# Reshaping a minibinder's interface with Hypoxic response protein 1

The surface that this binder covers on Hypoxic response protein 1 is formed by two helical stretches and the loops that follow them. It has a largely nonpolar middle and a rim of charged and polar side chains. A 66-residue minibinder lays its second and third helices across it.

Target sequence: MNVKDIMTSNVVTLKAEDSIEKAAQCMKRYDIGSVPVCSENKVVGIVTDRDIALRSVSQGKNVKNQTVREIMSSNPVVVQSNTDINKASSLMSERQIRRLPVVEGNNIVGMVSLGDIAVQPKLQNEAGDALSDISEPASPTL

Starting binder sequence: SEEEIIKEARREFEKVLENPEAKAKDLNKVFKNAVKTAEKKGLFTRKMFFRVFDLFKDFLDKLEDQ

Predicted complex (target, then binder):
């Protein structure tokens, strides 16, 4: 089973020149904690709600004037659409990532989440234990 | 609790605006500290982020109006 078989192909993205305010509004509208940053369909970075909080301080700018490029992670972890879902799961666990951009070549074609993988019957029996080492993204209690 | 973090963040934002020399970076620092506190306590959620971010925007607008 490949990532493309379970991925969300309706991808919400941002541009590097978009404001941090737009990024946060996007996250709120779609109830997501991370958004790929793209240029001409190529993933150039990832921005998270945590990045907004922790990296917006240094410039003293209003969030309407600060850009995604200024705070994004420019070494995005991505996965190819033909990647096996067990490999994608292992990569997420290793990097502590809950959502990955899915690409074909350099072009974004989707997003895959731990939730998408975890509902697969085979992973619930064997690989589900590996995913249990990662904190739940919606309720990081404790 | 999440509610206690939000109440403390609001209080700290208000303290910044009491200073006539306050700048946007002072509000940014309150926002950052609120998120760090939530992470340290295991209470950082997307809902908590949105609530603190909305407060931060409101206080930025108030600062610009002064």
């Amino acid at each position: 089973m490949n990532v493309k078989d379970i991925m969300t192909s309706n991808v919400v993205t941002l541009k590097a020149e978009d404001s941090i305010e737009k990024a946060a509004q996007c996250m709120k509208r779609y109830d997501i904690g991370s958004v790929p940053v793209c240029s001409e369909n190529k993933v150039v970075g990832i921005v998270t709600d945590r990045d907004i909080a922790l990296r917006s301080v240094s410039q003293g700018k209003n969030v309407k004037n600060q850009t995604v490029r200024e705070i994004m992670s420019s070494n995005p972890v991505v996965v190819q659409s033909n990647t096996d879902i067990n490999k994608a799961s292992s990569l997420m666990s290793e990097r502590q990532i809950r959502r990955l951009p899915v690409v074909e070549g350099n072009n974004i074609v989707g997003m895959v989440s731990l939730g998408d993988i975890a509902v697969q019957p085979k992973l619930q029996n064997e690989a589900g234990d590996a995913l249990s080492d990662i904190s739940e993204p919606a309720s990081p209690t404790l | 609790s999440e509610e206690e973090i939000i109440k403390e963040a609001r209080r700290e934002f208000e303290k910044v605006l009491e200073n006539p020399e306050a700048k946007a970076k002072d509000l940014n620092k309150v926002f950052k500290n609120a998120v760090k506190t939530a992470e340290k306590k295991g209470l950082f959620t997307r809902k908590m982020f949105f609530r603190v971010f909305d407060l931060f925007k409101d206080f930025l607008d108030k600062l610009e109006d002064q």

At the outset, binder Phe31, Val35, Phe49 and Phe53 cover a patch made of target Ala24, Ile52, Ala53 and Val63. Around it, salt bridges include binder Glu39 to target Arg50, binder Arg46 to target Asp31, and binder Asp54 to target Lys28.

All structures and binding outcomes here come from computation, not from laboratory measurement. Each mutant is built on the best design so far, called the baseline, and compared with it.

## The helical surface around target Asp49

The binder with V35I, E39D and F49Y is predicted to be a weaker hit than the baseline. In the starting design, binder Val35 rests on target Ala53, binder Glu39 pairs with target Arg50, and binder Phe49 lies against target Asp49 and Ile52. The mutant cannot be placed reliably, so its contacts are unknown. A shorter acid may struggle to reach the arginine, and a new hydroxyl may be costly to bury.

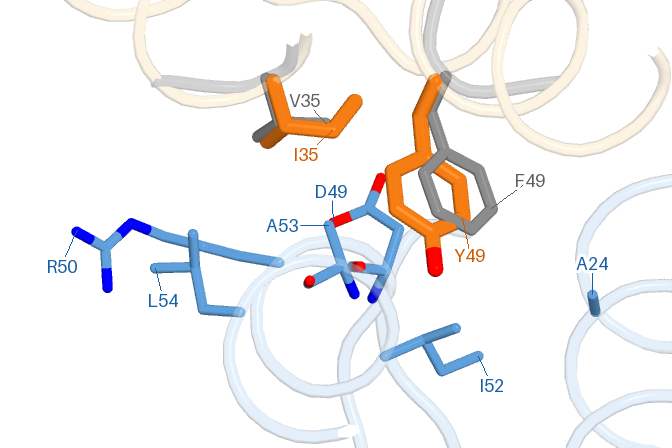
F49Y and V35I laid onto the baseline pose near target Asp49, Ile52 and Ala53, with old side chains gray, new ones orange and target residues blue. Throughout, dashed lines are the polar contacts of just the one model drawn; some don't hold up in repeat predictions, and the text doesn't count them.

With K25R, F44Y and L60M, predicted binding improves greatly. In the binder's loop, Phe44 packs against target Asp49 and Arg50, whereas Tyr44 hydrogen bonds to the aspartate, a natural partner for a hydroxyl. Binder Arg25 settles onto target Gly60, which the lysine only grazes, while binder Met60 keeps target Asn62 but gives up Val63. The hydrogen bond is a plausible contributor, though its effect is not isolated. All three changes enter the baseline.

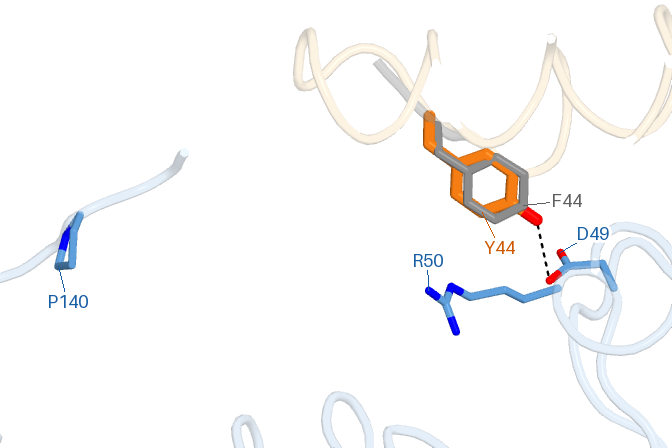
F44Y beside target Asp49, Arg50 and Pro140.

## The binder's third helix and the loop before it

Against the baseline, the mutant with R46Y, K57G and E64P likely loses on binding by a wide margin. These third-helix positions originally supply salt bridges to target Asp31 and Lys64, packing on target Glu21 and a hydrogen bond to target Asn62. No dependable arrangement emerges for the mutant. Tyrosine cannot replace a positive charge, and both glycine and proline tend to destabilize helices, so several causes are possible.

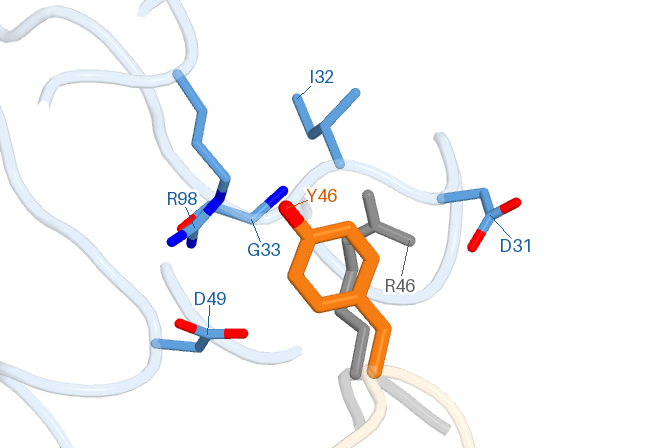
R46Y with target Asp31, Ile32 and Gly33.

Combining N28D, Y44L and F50V is predicted to destabilize the complex severely. In the baseline, binder Asn28 hydrogen bonds to the backbone of target Ser56 and Lys61, binder Tyr44 bonds to target Asp49, and binder Phe50 covers target Met27 and Lys28. The new contacts are uncertain, but aspartate and leucine lack the old side chains' hydrogen bond donors, and valine probably fills much less of the ring's space.

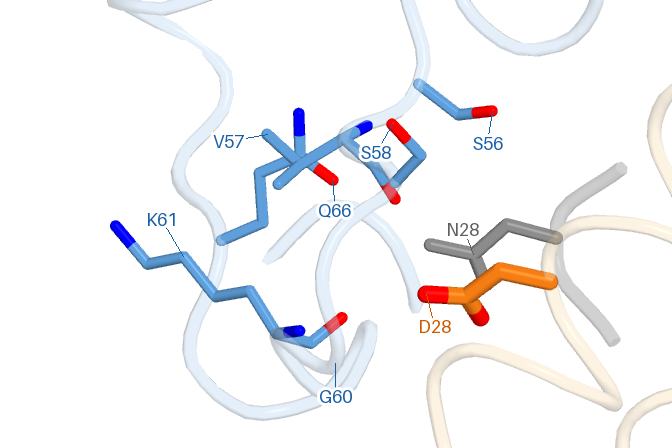
N28D with target Ser56, Val57, Gly60 and Lys61.

The short version for F50W, D61N and E64Q: likely much worse binding. The mutant has no trustworthy placement to inspect. Tryptophan may be too bulky where binder Phe50 meets target Met27 and Lys28. The two amides also remove negative charge near target Lys64, which pairs with binder Glu64 and lies just within reach of binder Asp61.

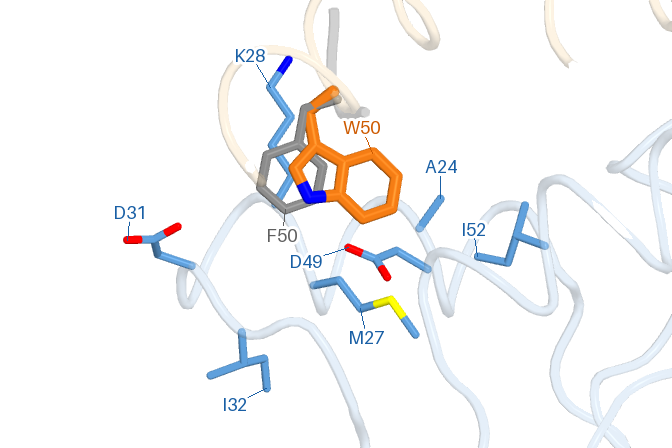
F50W with target Ala24, Met27 and Lys28.

Once F50W, F56P and E64D are introduced, the modelled interaction weakens sharply. Again the binder's position is unresolved. The recurring tryptophan is a suspect, but so is proline, which may distort the helix where binder Phe56 meets target Val63. Shortening binder Glu64 could also strain its links to target Asn62 and Lys64.

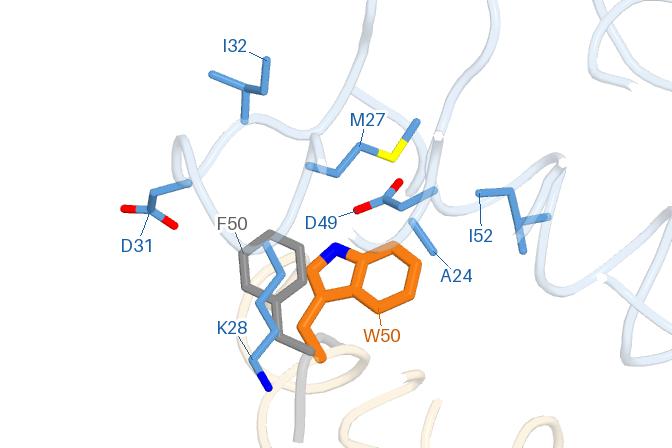
F50W shown among target Met27, Lys28, Asp31 and Ile32.

## The target's stretch from Leu54 to Val63

The binder with A24T, K29I and F56L is predicted to be a far stronger hit than the baseline. On the binder's second helix, Ala24 and Lys29 hardly reach the target, but Thr24 packs against target Gly60 and Lys61, and Ile29 against target Val57. Binder Leu56 keeps the ring's contact with target Val63, which binder Met60 now also reaches. Binder Asn28 and Phe53 gain packing on target Ser56 and Glu21, respectively. A closer fit along this edge may explain the gain, and all three changes are kept.

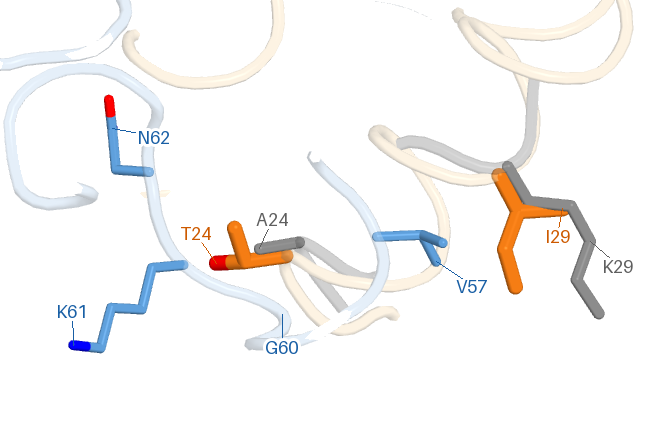
A24T and K29I with target Val57, Gly60, Lys61 and Asn62.

With K32V, Y44F and M60L, predicted binding suffers badly. Binder Val32 loses the lysine's packing on target Leu54, and binder Lys36 lets go of that leucine too. Binder Phe44 touches target Pro140 but cannot hydrogen bond to target Asp49. Binder Leu60 retains the methionine's partners, target Asn62 and Val63, so the contacts point more toward the other two changes, without separating them.

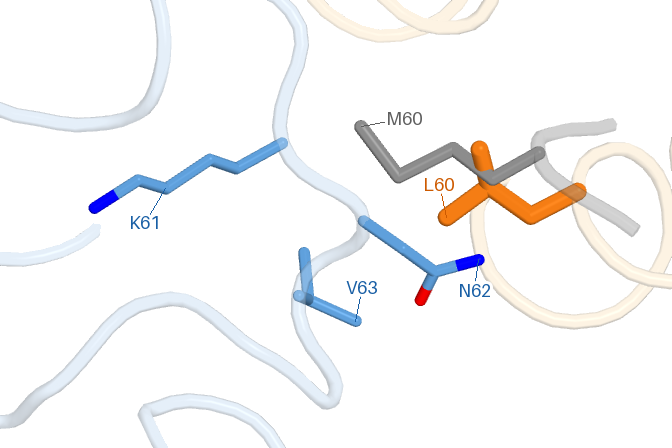
M60L with target Lys61, Asn62 and Val63.

Against the baseline, the mutant with N28L, R46K and D61S likely wins on binding. Binder Leu28 gives up the asparagine's backbone hydrogen bonds and extends its packing from target Ser56 and Val57 to Gly60. Binder Lys46 preserves the arginine's salt bridge and backbone hydrogen bond with target Asp31, while binder Ser61 drops a salt bridge to target Lys64. Elsewhere, binder Phe49 gains target Ala24, and binder Thr24 and Ile29 lose some packing. Better nonpolar coverage may outweigh the losses. This mutant becomes the baseline.

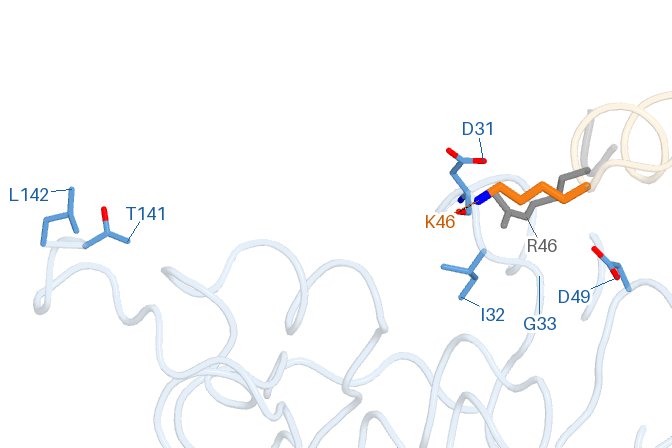
R46K with target Asp31, Ile32 and Gly33.

Once L28Q, K32M and L56Y are introduced, the computed interaction weakens. Binder Gln28 adds hydrogen bonds that leucine cannot make, to the backbone of target Ser56, Gly60 and Lys61. Binder Met32 reaches target Val57 as well as Leu54, and binder Tyr56 packs on target Val63. However, binder Arg25 loses target Gly60, and binder Met60 loses target Val63. These contacts do not clearly explain the result: extra hydrogen bonds are no guarantee of a gain.

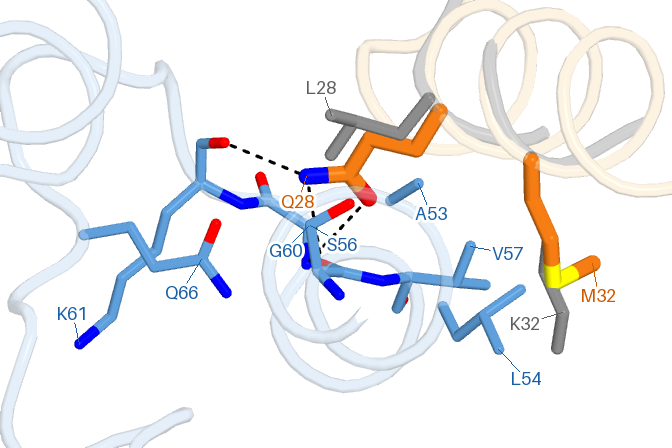
L28Q and K32M with target Leu54, Ser56, Val57, Gly60 and Lys61.

The binder with I29E, F50R and M60H is predicted to be a much weaker hit than the baseline. Binder Ile29 only brushes target Val57, but binder Phe50 sits on target Met27 and Lys28, and binder Met60 on target Asn62 and Val63. How the mutant docks is unclear. All three replacements are more polar, which may spoil packing, and the arginine could be repelled by target Lys28.

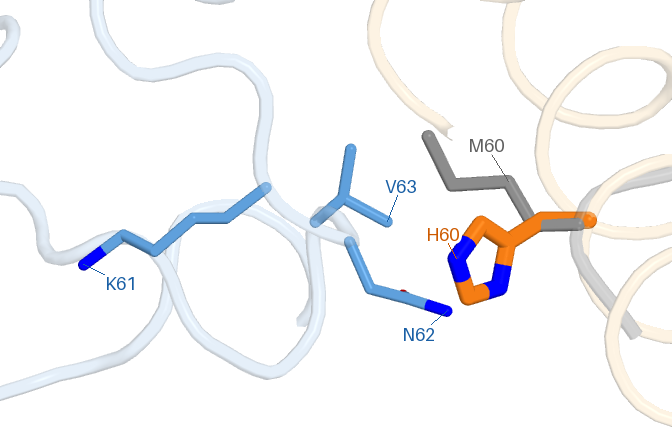
M60H laid onto the baseline pose near target Lys61, Asn62 and Val63.

With L28Y, K46N and F53V, predicted binding suffers heavily. No convincing bound structure is found, so the old contacts are the only guide. Binder Phe53 spans target Glu21, Ala24, Ile52 and Val63, an area valine is unlikely to cover. Binder Asn46 lacks the charge to pair with target Asp31, and binder Tyr28 may crowd the surface around target Val57 and Gly60.

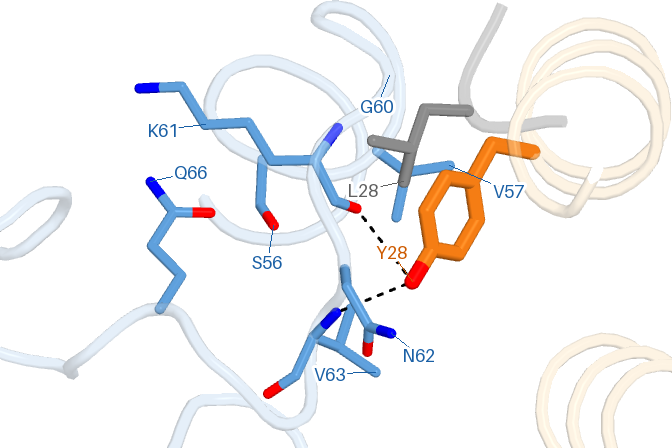
L28Y with target Ser56, Val57, Gly60 and Lys61.

Against the baseline, the mutant with R25E, K32R and M60S likely loses a great deal of binding. Binder Arg25 hydrogen bonds to the backbone of target Val57 and packs on target Gly60, while Glu25 scarcely makes contact. Backbone carbonyls near a helix end generally suit a positive side chain better than an acid. Binder Ser60 no longer holds target Asn62 and Val63. Binder Arg32 keeps target Leu54 and adds Val57, apparently too little to compensate.

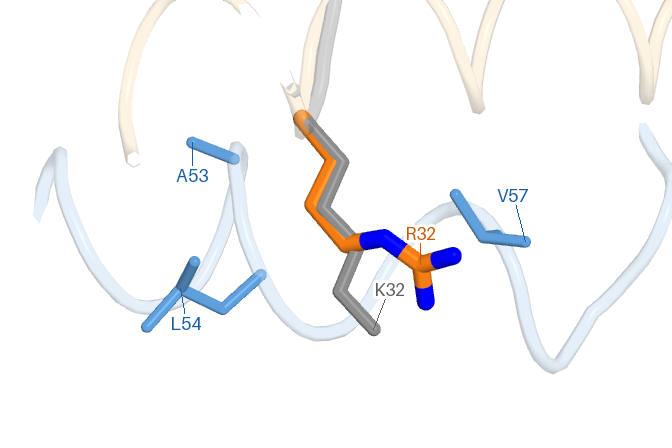
K32R with target Ala53, Leu54 and Val57.

## The patch around target Ile52 and its borders

Together, F31Y, V35L and M60F are expected to destabilize the complex greatly. Binder Phe31 and Val35 converge on target Ala53, with the ring also against target Ile52. The mutant's geometry is too uncertain to read, but this spot may have little room for a hydroxyl or a longer branch. A rigid ring may also follow target Asn62 and Val63 less well than the binder's flexible Met60.

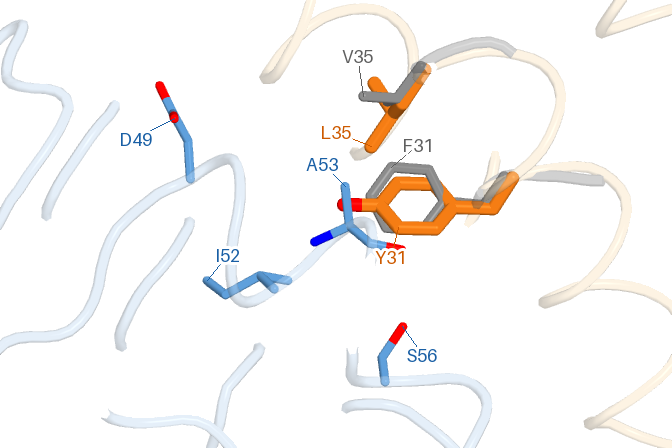
F31Y and V35L laid onto the baseline pose near target Asp49, Ile52, Ala53 and Ser56.

The short version for K32I, K46R and L56Q: likely far worse binding. No reliable new contacts are available to explain it. Arginine at binder position 46 pairs with target Asp31 in earlier baselines, so it is the least likely cause. Isoleucine may not reproduce the packing of binder Lys32 on target Leu54. Binder Leu56 only skims target Val63, so any harm from glutamine might lie within the binder's own fold.

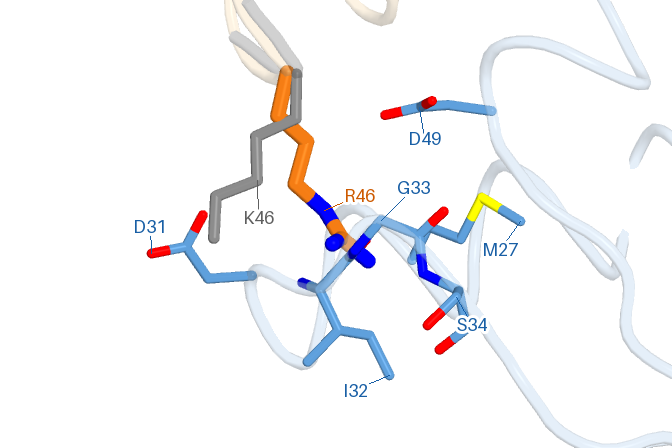
K46R laid onto the baseline pose near target Asp31, Ile32 and Gly33.

Once L28M, F31I and L56I are introduced, the predicted interaction weakens drastically. All three positions stay nonpolar, yet the mutant cannot be seated with confidence. Isoleucine may fail to cover target Ile52 and Ala53 as binder Phe31 does, and methionine may fit target Ser56, Val57 and Gly60 differently from binder Leu28. Shape seems to matter alongside hydrophobicity.

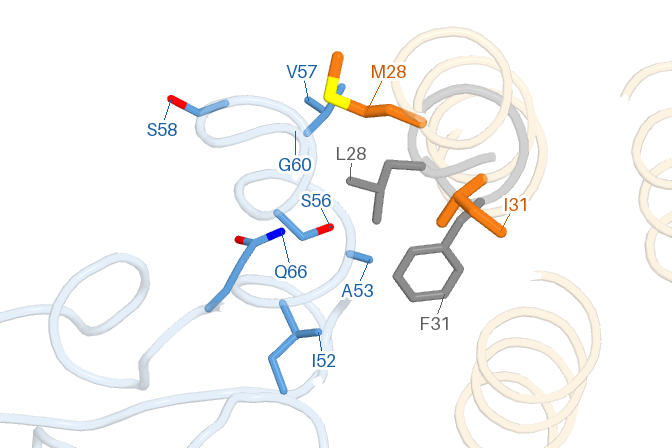
L28M and F31I laid onto the baseline pose near target Ile52, Ala53, Ser56 and Val57.

The binder with I29V, F53V and E64F is predicted to be a far weaker hit than the baseline. Its binding mode is undetermined. Binder Ile29 has little contact to lose, but phenylalanine removes the hydrogen bond from binder Glu64 to target Asn62. Both mutants carrying F53V fare poorly, which suggests, without proving, that the ring over target Ala24 and Ile52 matters.

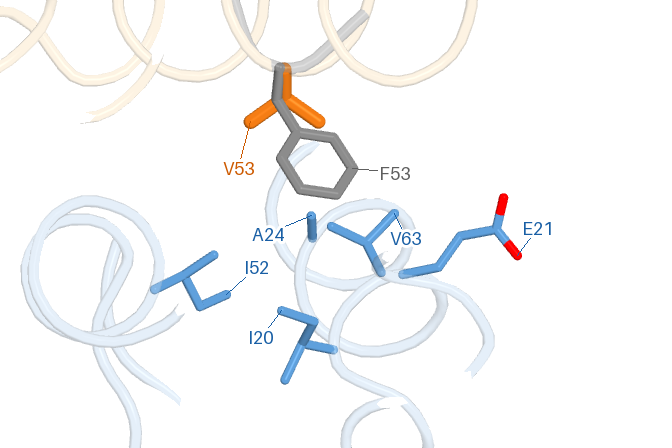
F53V laid onto the baseline pose near target Glu21, Ala24, Ile52 and Val63.

With L28N, K32A and L56Y, predicted binding suffers. Binder Asn28 hydrogen bonds to the backbone of target Lys61 but keeps only target Val57 from the leucine's packing. Binder Ala32 touches target Val57 in place of Leu54. As before, binder Tyr56 gains target Val63 while binder Met60 loses it, so the two may compete. Binder Phe53 also loses target Glu21 and Ile52, suggesting a looser center. The baseline stands.

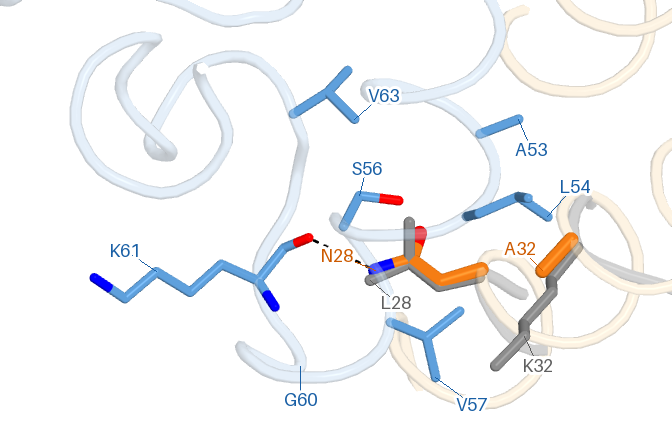
L28N and K32A with target Leu54, Ser56, Val57, Gly60 and Lys61.

## The whole interface

The best design carries A24T, K25R, N28L, K29I, F44Y, R46K, F56L, L60M and D61S. Its interface is modelled with confidence, and it is predicted to bind far better than the starting binder.

Final binder sequence: SEEEIIKEARREFEKVLENPEAKTRDLLIVFKNAVKTAEKKGLYTKKMFFRVFDLLKDFMSKLEDQ

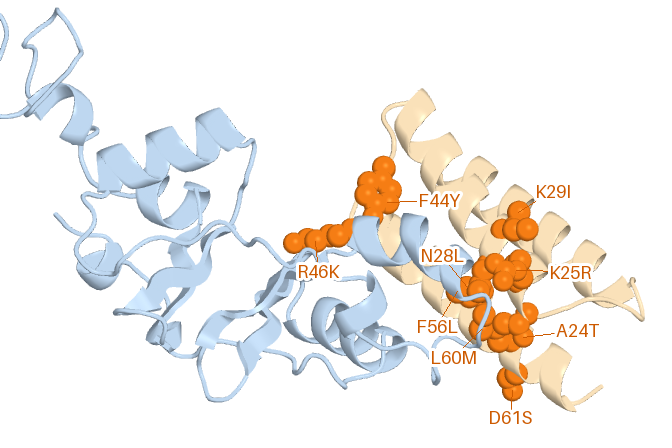
The final complex, with the target pale blue, the binder pale orange and the side chains that differ from the start as orange spheres.

Because the changes come in groups, preferences at single positions are inferences. The predictions favor a center of phenylalanines at binder positions 31, 49, 50 and 53, supported by Val35, covering target Ala24, Met27, Ile52, Ala53 and Val63. Along the target's Ser56 to Val63 stretch, they favor close packing from binder Thr24, Arg25, Leu28 and Met60, with Ile29 and Leu56 at the margins. The long side chains of binder Lys32 and Lys36 cover target Leu54.

At the rim, the predictions favor matched polar partners: a hydroxyl at binder position 44 for target Asp49, a positive charge at binder position 46 for target Asp31, acids at binder positions 39 and 54 for target Arg50 and Lys28, and binder Glu64 for target Asn62. They disfavor mutants that shrink, enlarge or add polarity to the central rings, replace binder Lys32 or Met60, strip away the rim's paired charges, or put proline or glycine into the third helix.